Q: What surface does this minibinder cover on the bacterial UPF0310 protein SNE_A15580?

A: It covers a patch of helices, loops and strands where basic side chains mingle with aromatic and aliphatic ones. All structures and outcomes here are computed, with each effect drawn from comparing predicted interfaces rather than from measurement.

Q: The target sequence is: MRYWLGVVSKEHVQKGMEGGFAQVCHGKKGPLMKMVTGDGFVYYSPRVSLFGKDLCKCFTAIGTIKTGKVYQVEMTPDFHPYRIDIDYFPSQDVPIADLMDQLELTQHKSWGMQLRRGLIEICPEDFSTISKAMQL

The starting binder is: QLSREAREAFSQEEYDAMFRELVREFRRERGGGEDVPFDPDAFAEVYEAAQRRFGEEIAYFIMFPQ

Folding the sequences together gives this model.
């Protein structure tokens, strides 16, 4: 069982929760192809939206990979992103600052560089810590 | 939501170089190189710097590679 952290804006997370899907890394297929049914999935959102300056800096959604089937949709004639379906848990947003001392992910002084990757594999212990915090 | 023109304005290598430049400038302003932490607050400051210099759409592609 593997555990995944996706990095997107909170508005994008809300659209994915409404639709029951995840979309990461500008809609690319490759990142999603590694995921399997039952894998853990959590979103982190640096910002509320793509534009403006409203910070979020929270874990914003959590669940498990539902079918493991990667599929493509047409959002516009020029944009055909790939998605994977998620069973989202009821959760609350948790500031990453509350967990900084508890996560392996955040031990490096420059861990913020990883936020640029869009999708990160995390250890089972980090997923458990985040899950407990979000499901209180 | 993002324009194709912004997505295609620069190559991935150019976007990566722009990111490294902004990080380098951020760190220099705080007195050093690799010793200066790069945490979520630093990420947010670099994002704002990218928006000021290049506009919102280009800044997004600087901060999140394709």
């Amino acid at each position: 069982m593997r555990y995944w952290l996706g990095v997107v804006s909170k508005e994008h997370v809300q659209k994915g929760m409404e639709g029951g899907f995840a979309q990461v890394c500008h809609g690319k297929k490759g990142p999603l192809m590694k995921m399997v049914t039952g894998d853990g999935f959590v979103y982190y959102s640096p910002r509320v939206s793509l534009f403006g300056k409203d910070l979020c800096k929270c874990f914003t959604a959590i669940g498990t990979i539902k079918t493991g089937k990667v599929y493509q949709v047409e959002m516009t004639p020029d944009f055909h992103p790939y998605r994977i379906d998620i069973d989202y848990f009821p959760s609350q947003d948790v500031p990453i600052a509350d967990l900084m001392d508890q996560l392996e992910l955040t031990q490096h002084k420059s861990w913020g560089m990883q936020l640029r990757r869009g999708l990160i594999e995390i250890c089972p212990e980090d997923f458990s810590t985040i899950s407990k915090a979000m499901q209180l | 939501q993002l324009s194709r023109e912004a997505r295609e304005a620069f190559s991935q290598e150019e976007y990566d170089a722009m990111f490294r430049e902004l990080v380098r400038e951020f760190r220099r302003e705080r007195g050093g190189g690799e010793d200066v932490p790069f945490d979520p607050d630093a990420f947010a400051e670099v994002y704002e710097a990218a928006q000021r210099r290049f506009g919102e759409e280009i800044a997004y592609f600087i901060m999140f590679p394709q």

Each trial is compared with the reference, the best design so far. What happens with E13A, at a glutamate in the binder's second helix that has no steady target contact?

A: Predicted binding is essentially unchanged. Alanine makes no steady contact either, so the position probably contributes little. The reference stays.

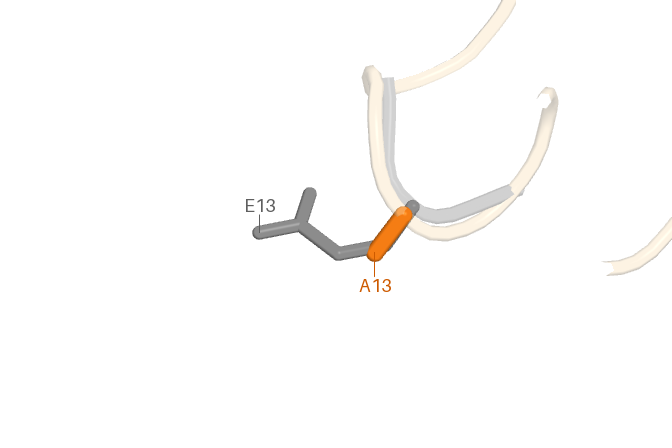
E13A, with no target residue near enough to draw; close-ups show old side chains in gray, new ones in orange and target residues in blue. These views use one predicted model apiece and draw its polar contacts as dashes; the text counts only contacts that most of the models share.

Q: The binder's last residue, Gln66, rests against target His26. What does Q66R do?

A: It is predicted to bind about as tightly and is not kept. Arg66 trades that contact for a backbone hydrogen bond to target Lys28, apparently an even exchange.

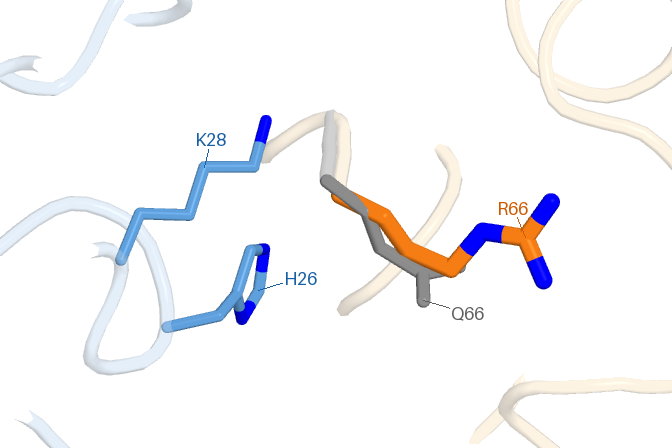
Q66R with target His26 and Lys28.

Q: Gln51, in the binder's third helix, hydrogen-bonds to target Arg47 and the backbone of target Gly52. What about Q51S?

A: The prediction hardly moves, so Gln51 stays. Serine keeps only the Arg47 bond, but binder Glu56 gains a salt bridge to that arginine, which may compensate.

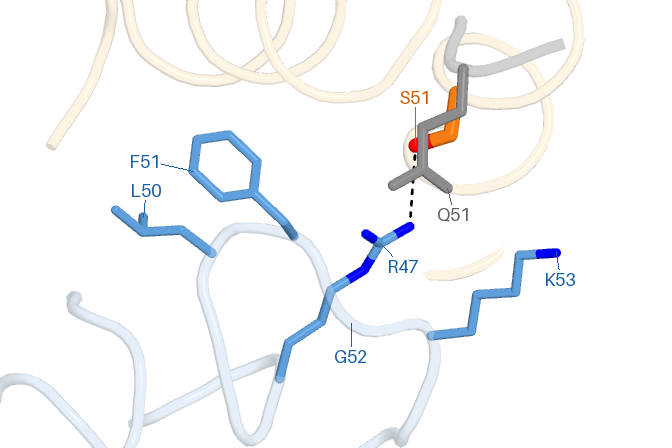
Q51S with target Arg47, Leu50, Phe51, Gly52 and Lys53.

Q: F19Q replaces a ring in the binder's second helix that lies against target Met113 and Arg116. How does it fare?

A: It is predicted to bind far more weakly and is dropped. The variant cannot be placed reliably, so its contacts are unknown. Polar glutamine is probably a poor substitute for a ring covering methionine and the arginine's hydrocarbon stem.

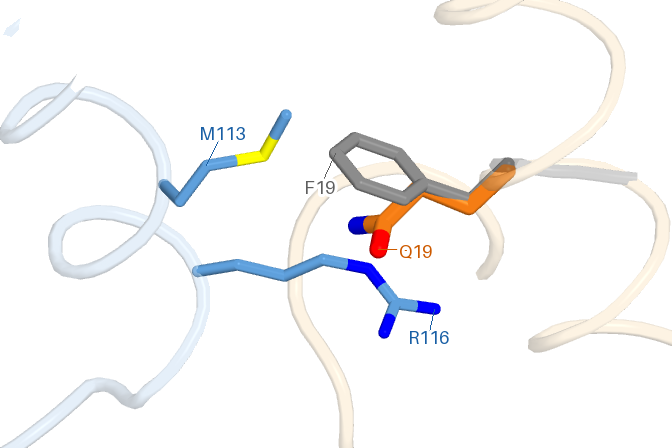
F19Q, overlaid on the reference pose, with target Met113 and Arg116.

Q: Further along that helix, binder Arg27 hydrogen-bonds to target Ser110. What follows from R27N?

A: Predicted binding stays level, and the reference stands. The shorter asparagine has no steady contact, and binder Phe38 loses backbone bonds to target Ser110 and Trp111. These bonds seem dispensable here.

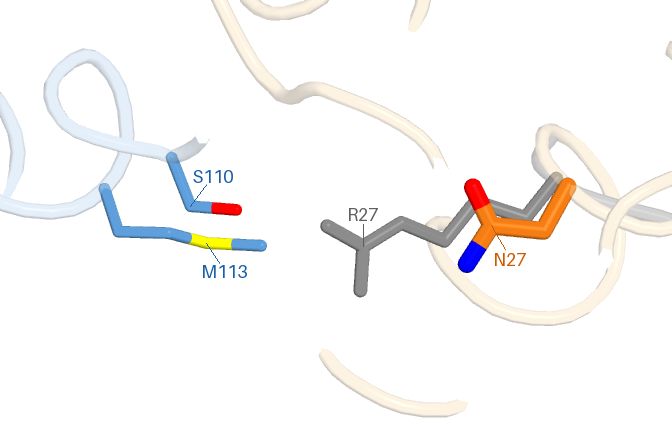
R27N with target Ser110 and Met113.

Q: And F43M, where a phenylalanine in the binder's third helix sits against target Leu115 and Arg116?

A: This is a poorer predicted binder and is set aside. Its placement is too uncertain to read contacts from. Methionine is also hydrophobic, so the ring's rigid shape may be what matters.

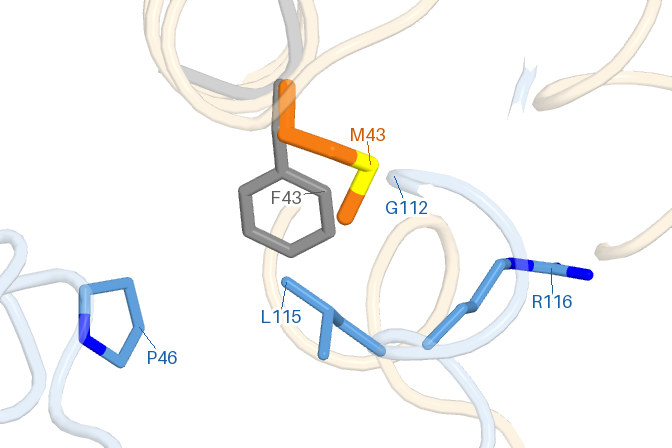
F43M with target Pro46, Gly112, Leu115 and Arg116.

Q: Ile62, in the binder's fourth helix, hydrogen-bonds to target Arg116 through its backbone. What is the effect of I62N?

A: It is predicted to impair binding severely, so Ile62 stays. No trustworthy pose emerges. Asparagine could make the same backbone bond, so that contact does not explain the loss; isoleucine may support the binder's own fold.

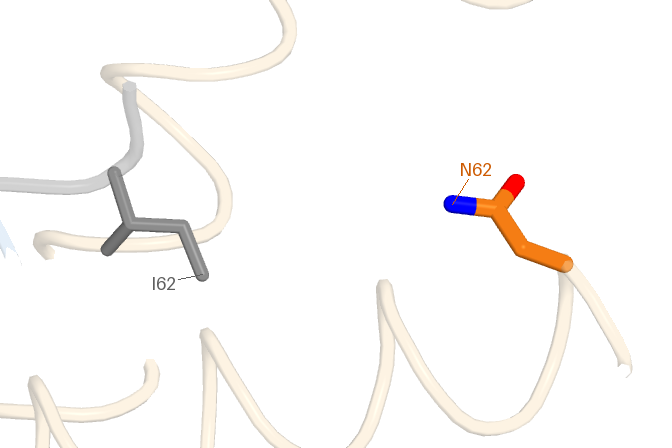
I62N, overlaid on the reference pose, with no target residue near enough to draw.

Q: Tyr47, in the binder's third helix, leans on target Arg47 and hydrogen-bonds to the backbone of target Leu50. What does Y47Q give?

A: The variant is predicted to bind more tightly and becomes the reference. Gln47 still lies against the target arginine and now hydrogen-bonds to it. That arginine also gains a salt bridge from binder Glu48 and a backbone bond from binder Ala44, while losing its bond to binder Gln51. The slimmer amide probably lets polar partners gather around the charge.

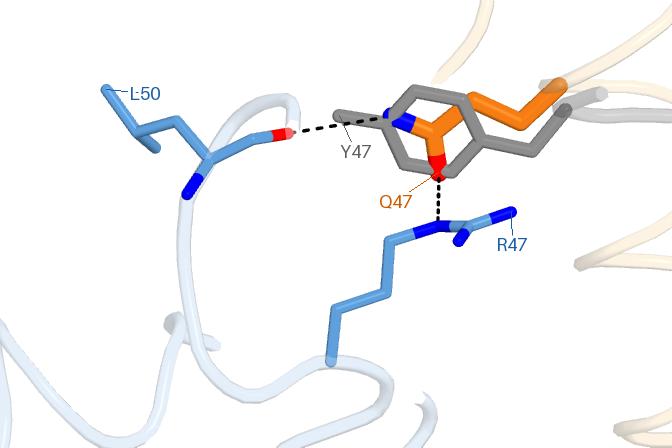
Y47Q with target Arg47 and Leu50.

Q: In this reference, Tyr15 in the binder's second helix makes a backbone hydrogen bond to target Arg116. What about Y15K?

A: It is predicted to improve binding and is carried forward alongside Y47Q. Lys15 only grazes Arg116, while binder Gln66 gains contact with target Arg117. These small shifts do not clearly explain the gain.

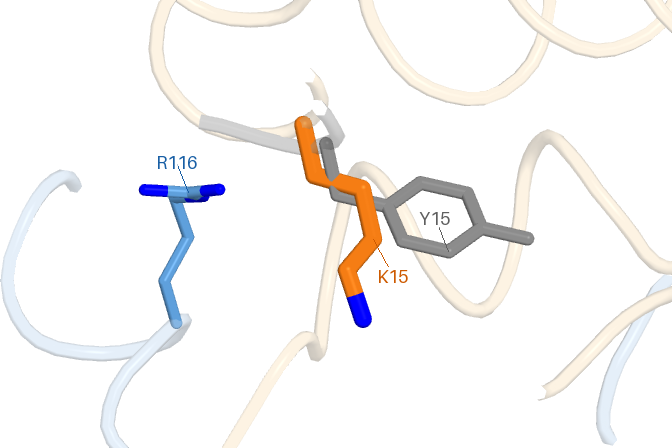
Y15K with target Arg116.

Q: Phe61, in the binder's fourth helix, rests on target His26. How does F61Q turn out?

A: It is a much poorer predicted binder and is rejected. Glutamine scarcely reaches His26, and binder Leu2 and Gln47 both lose contacts with target Leu50. The ring probably covers the histidine and steadies this side of the interface.

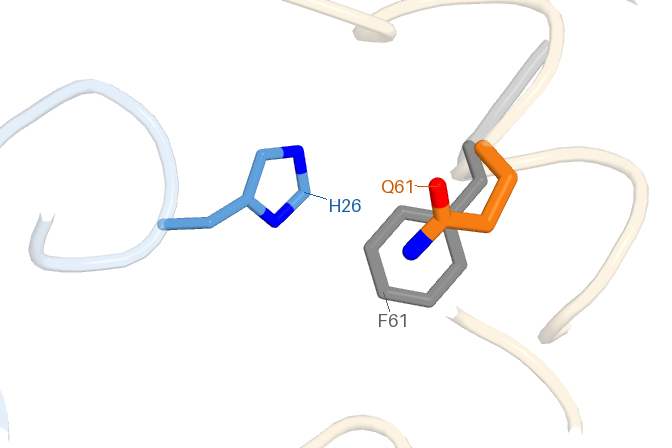
F61Q with target His26.

Q: Pro65, in the binder's tail, touches target Arg116. What comes of P65D?

A: The variant is predicted to bind more weakly, so proline stays. Asp65 keeps the contact and adds a salt bridge and a backbone bond to Arg116, but the binder's third helix loses contacts with target Leu50, Leu55 and Lys57. Proline's stiffness may be worth more than the charge pair.

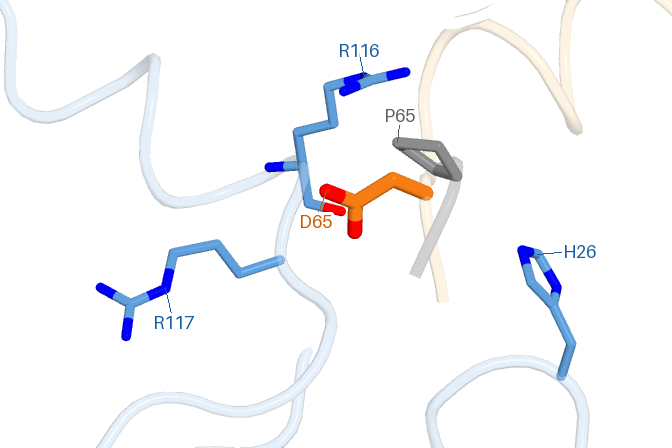
P65D with target His26, Arg116 and Arg117.

Q: At the binder's other end, Leu2 nestles against target Leu50 and Phe51. What does L2Q do?

A: It is predicted to impair binding and is not kept. Glutamine touches Leu50 but loses Phe51, and binder Gln47 loses its bond to the Leu50 backbone. This oily pair likely prefers a nonpolar partner.

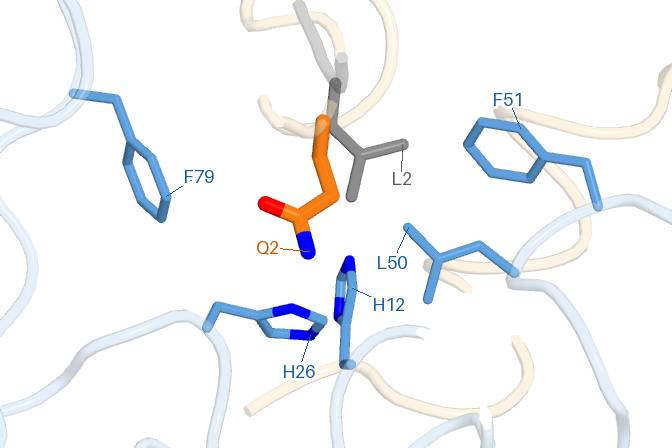
L2Q with target His12, His26, Leu50, Phe51 and Phe79.

Q: Pro40, at the start of the binder's third helix, contacts target Lys57 and Trp111. What happens with P40L?

A: It is predicted to bind much more weakly and is discarded. Leucine touches target Tyr44, Ile96, Trp111 and Leu115, yet binder Pro37, Phe38 and Ala44 each lose a contact. Its bulk may push the neighbouring loop and helix out of position.

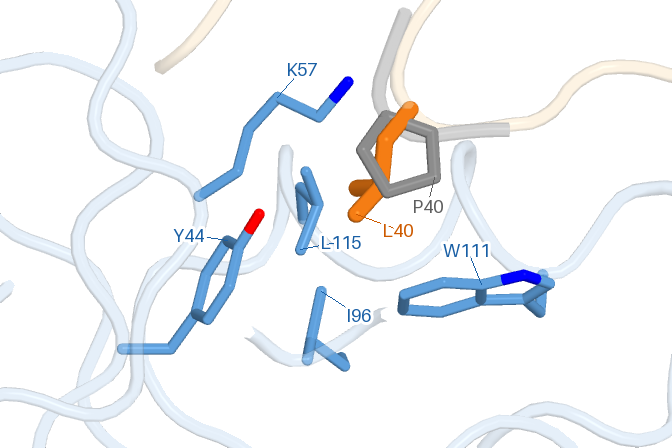
P40L with target Tyr44, Lys57, Ile96, Trp111 and Leu115.

Q: Val36, in the binder's central loop, only brushes target Ser110. What about V36Q?

A: There is no appreciable change in predicted binding, and Val36 stays. Glutamine is just as peripheral, and binder Pro37 and Phe38 each shed a contact at no evident cost.

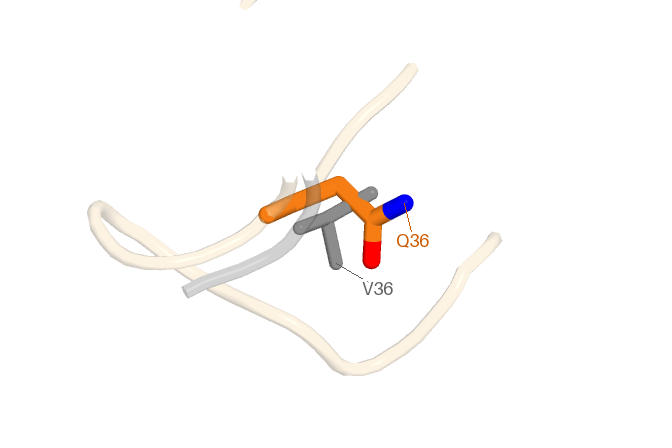
V36Q, with no target residue near enough to draw.

Q: And V36I, at that same lightly touching valine?

A: It is predicted to bind about as well as the reference, which stands. Isoleucine also just skims target Ser110. With polar and nonpolar replacements both tolerated, this side chain seems to matter little.

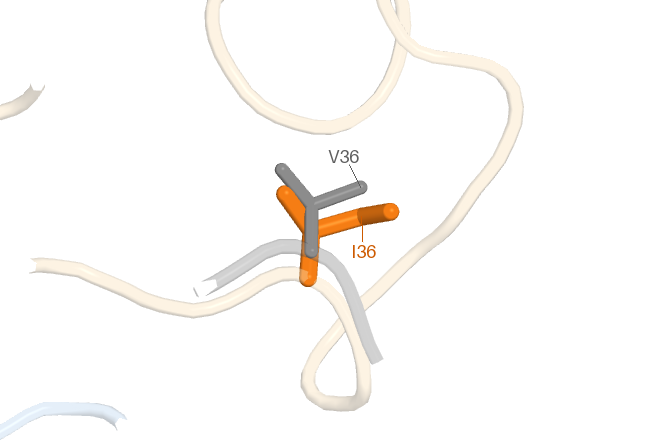
V36I, with no target residue near enough to draw.

Q: Tyr60, in the binder's fourth helix, spans target His26, Leu50 and Phe51. How does Y60M compare?

A: It is a poorer predicted binder, so tyrosine remains. Methionine keeps Leu50 and Phe51 but loses His26, and the salt bridge from binder Glu48 to target Arg47 disappears. A broad ring probably bridges the two target loops better.

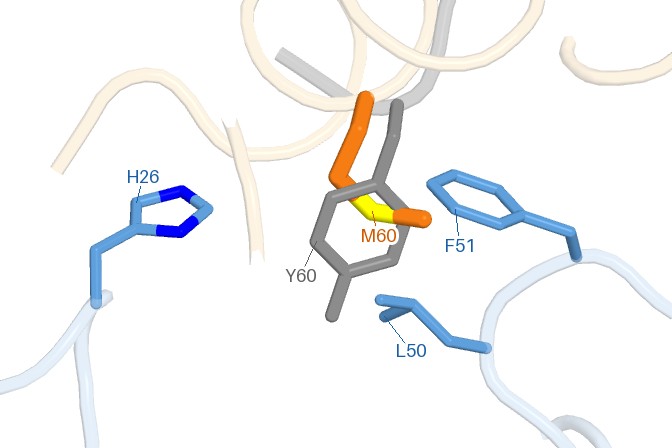
Y60M with target His26, Leu50 and Phe51.

Q: In the current reference, binder Gln47 lies against target Arg47 and hydrogen-bonds to both it and the backbone of target Leu50. What does Q47M bring?

A: The replacement is predicted to impair binding, and Gln47 is retained. Methionine touches the arginine but makes neither bond, and binder Ala44 and Glu48 lose their links to it. Taken with the tyrosine result, this suggests the site favors a slim polar side chain.

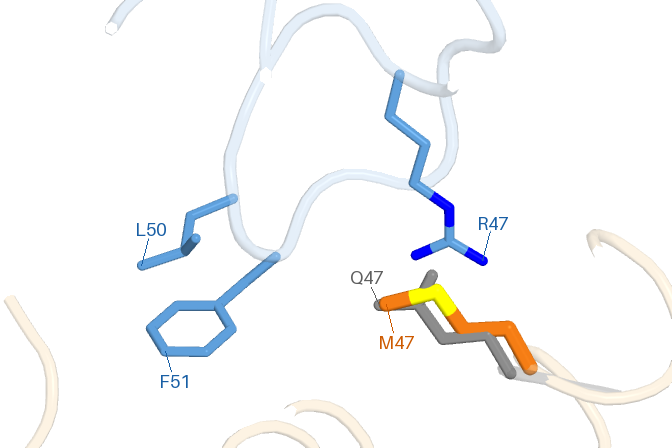
Q47M with target Arg47, Leu50 and Phe51.

Q: Binder Gln66 now touches target Arg117 and makes a backbone bond to target His26. What does Q66R do in this setting?

A: Predicted binding is again about the same, and the reference holds. Arginine keeps the backbone bond and loses the Arg117 contact, which therefore seems to count for little.

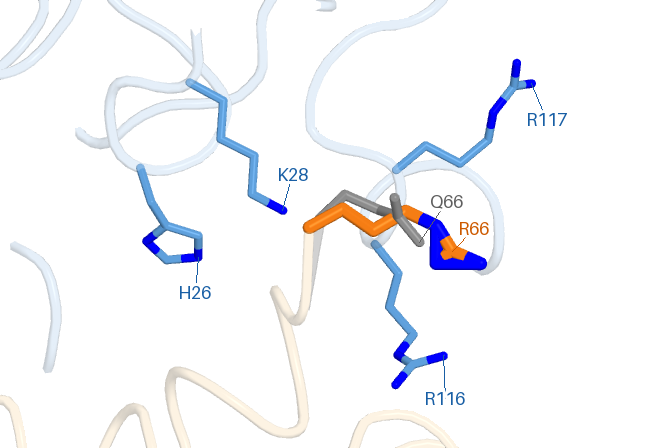
Q66R with target His26, Lys28, Arg116 and Arg117.

Q: What about P40D, replacing the binder proline that contacts target Lys57 and Trp111?

A: It is predicted to bind more tightly and becomes the reference. Asp40 stays against Trp111 and hydrogen-bonds to target Tyr44. Binder Glu34, Phe38 and Asp39 gain contacts with target Lys109 or Trp111, although Phe38 and Ala44 each lose one elsewhere. Unlike leucine, aspartate offers the tyrosine a polar partner, and it suits the start of a helix, which may explain their different outcomes.

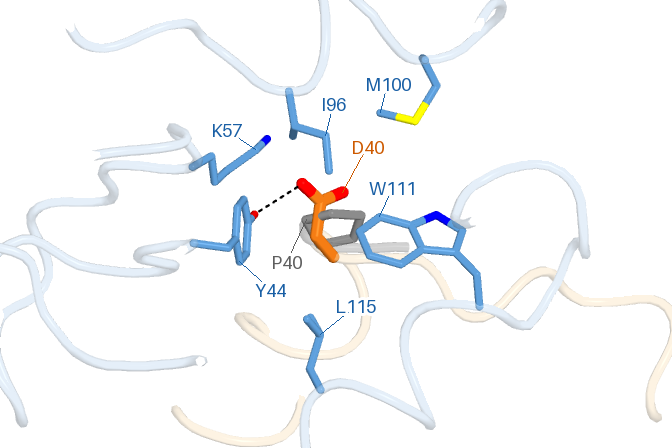
P40D with target Tyr44, Lys57, Ile96, Met100, Trp111 and Leu115.

Q: Which design is best overall?

A: The one carrying Y15K+P40D+Y47Q. It is predicted to bind far more tightly than the starting design, and its interface is modelled with confidence.

Its sequence is: QLSREAREAFSQEEKDAMFRELVREFRRERGGGEDVPFDDDAFAEVQEAAQRRFGEEIAYFIMFPQ

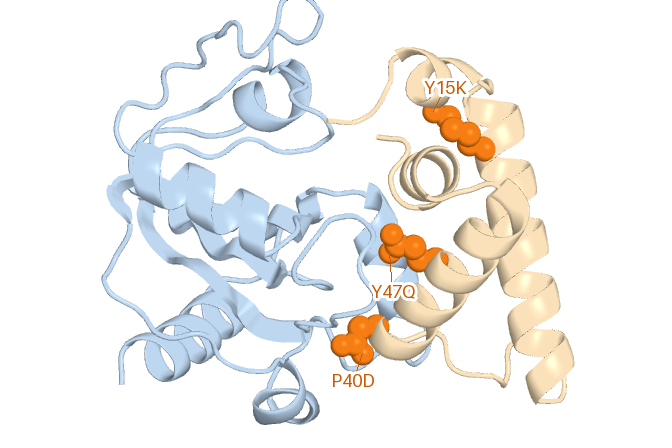
The final complex, with the target pale blue, the binder pale orange and the Y15K+P40D+Y47Q side chains as orange spheres.

Q: What does this target want from a binder?

A: The predictions favor aromatic rings at binder positions 19 and 43, over target Met113, Leu115 and Arg116, and at 60 and 61, beside target His26. They also favor nonpolar Leu2 against target Leu50 and Phe51, and keeping Ile62 and Pro65. Binder Phe38 ties its backbone to the target around Trp111, though it was never varied.

Two binder positions do best with compact polar side chains: glutamine at 47, facing target Arg47, and aspartate at 40, facing target Tyr44. Lysine is preferred to tyrosine at binder position 15 for unclear reasons, while positions 13, 27, 36, 51 and 66 tolerate the replacements tried.

The predictions argue against exchanging the binder's contact rings for glutamine or methionine, making its positions 2 or 62 polar, and placing leucine at 40 or methionine at 47. An added salt bridge or wider hydrophobic contact, as with P65D and P40L, can still come with weaker predicted binding when other parts of the interface give way.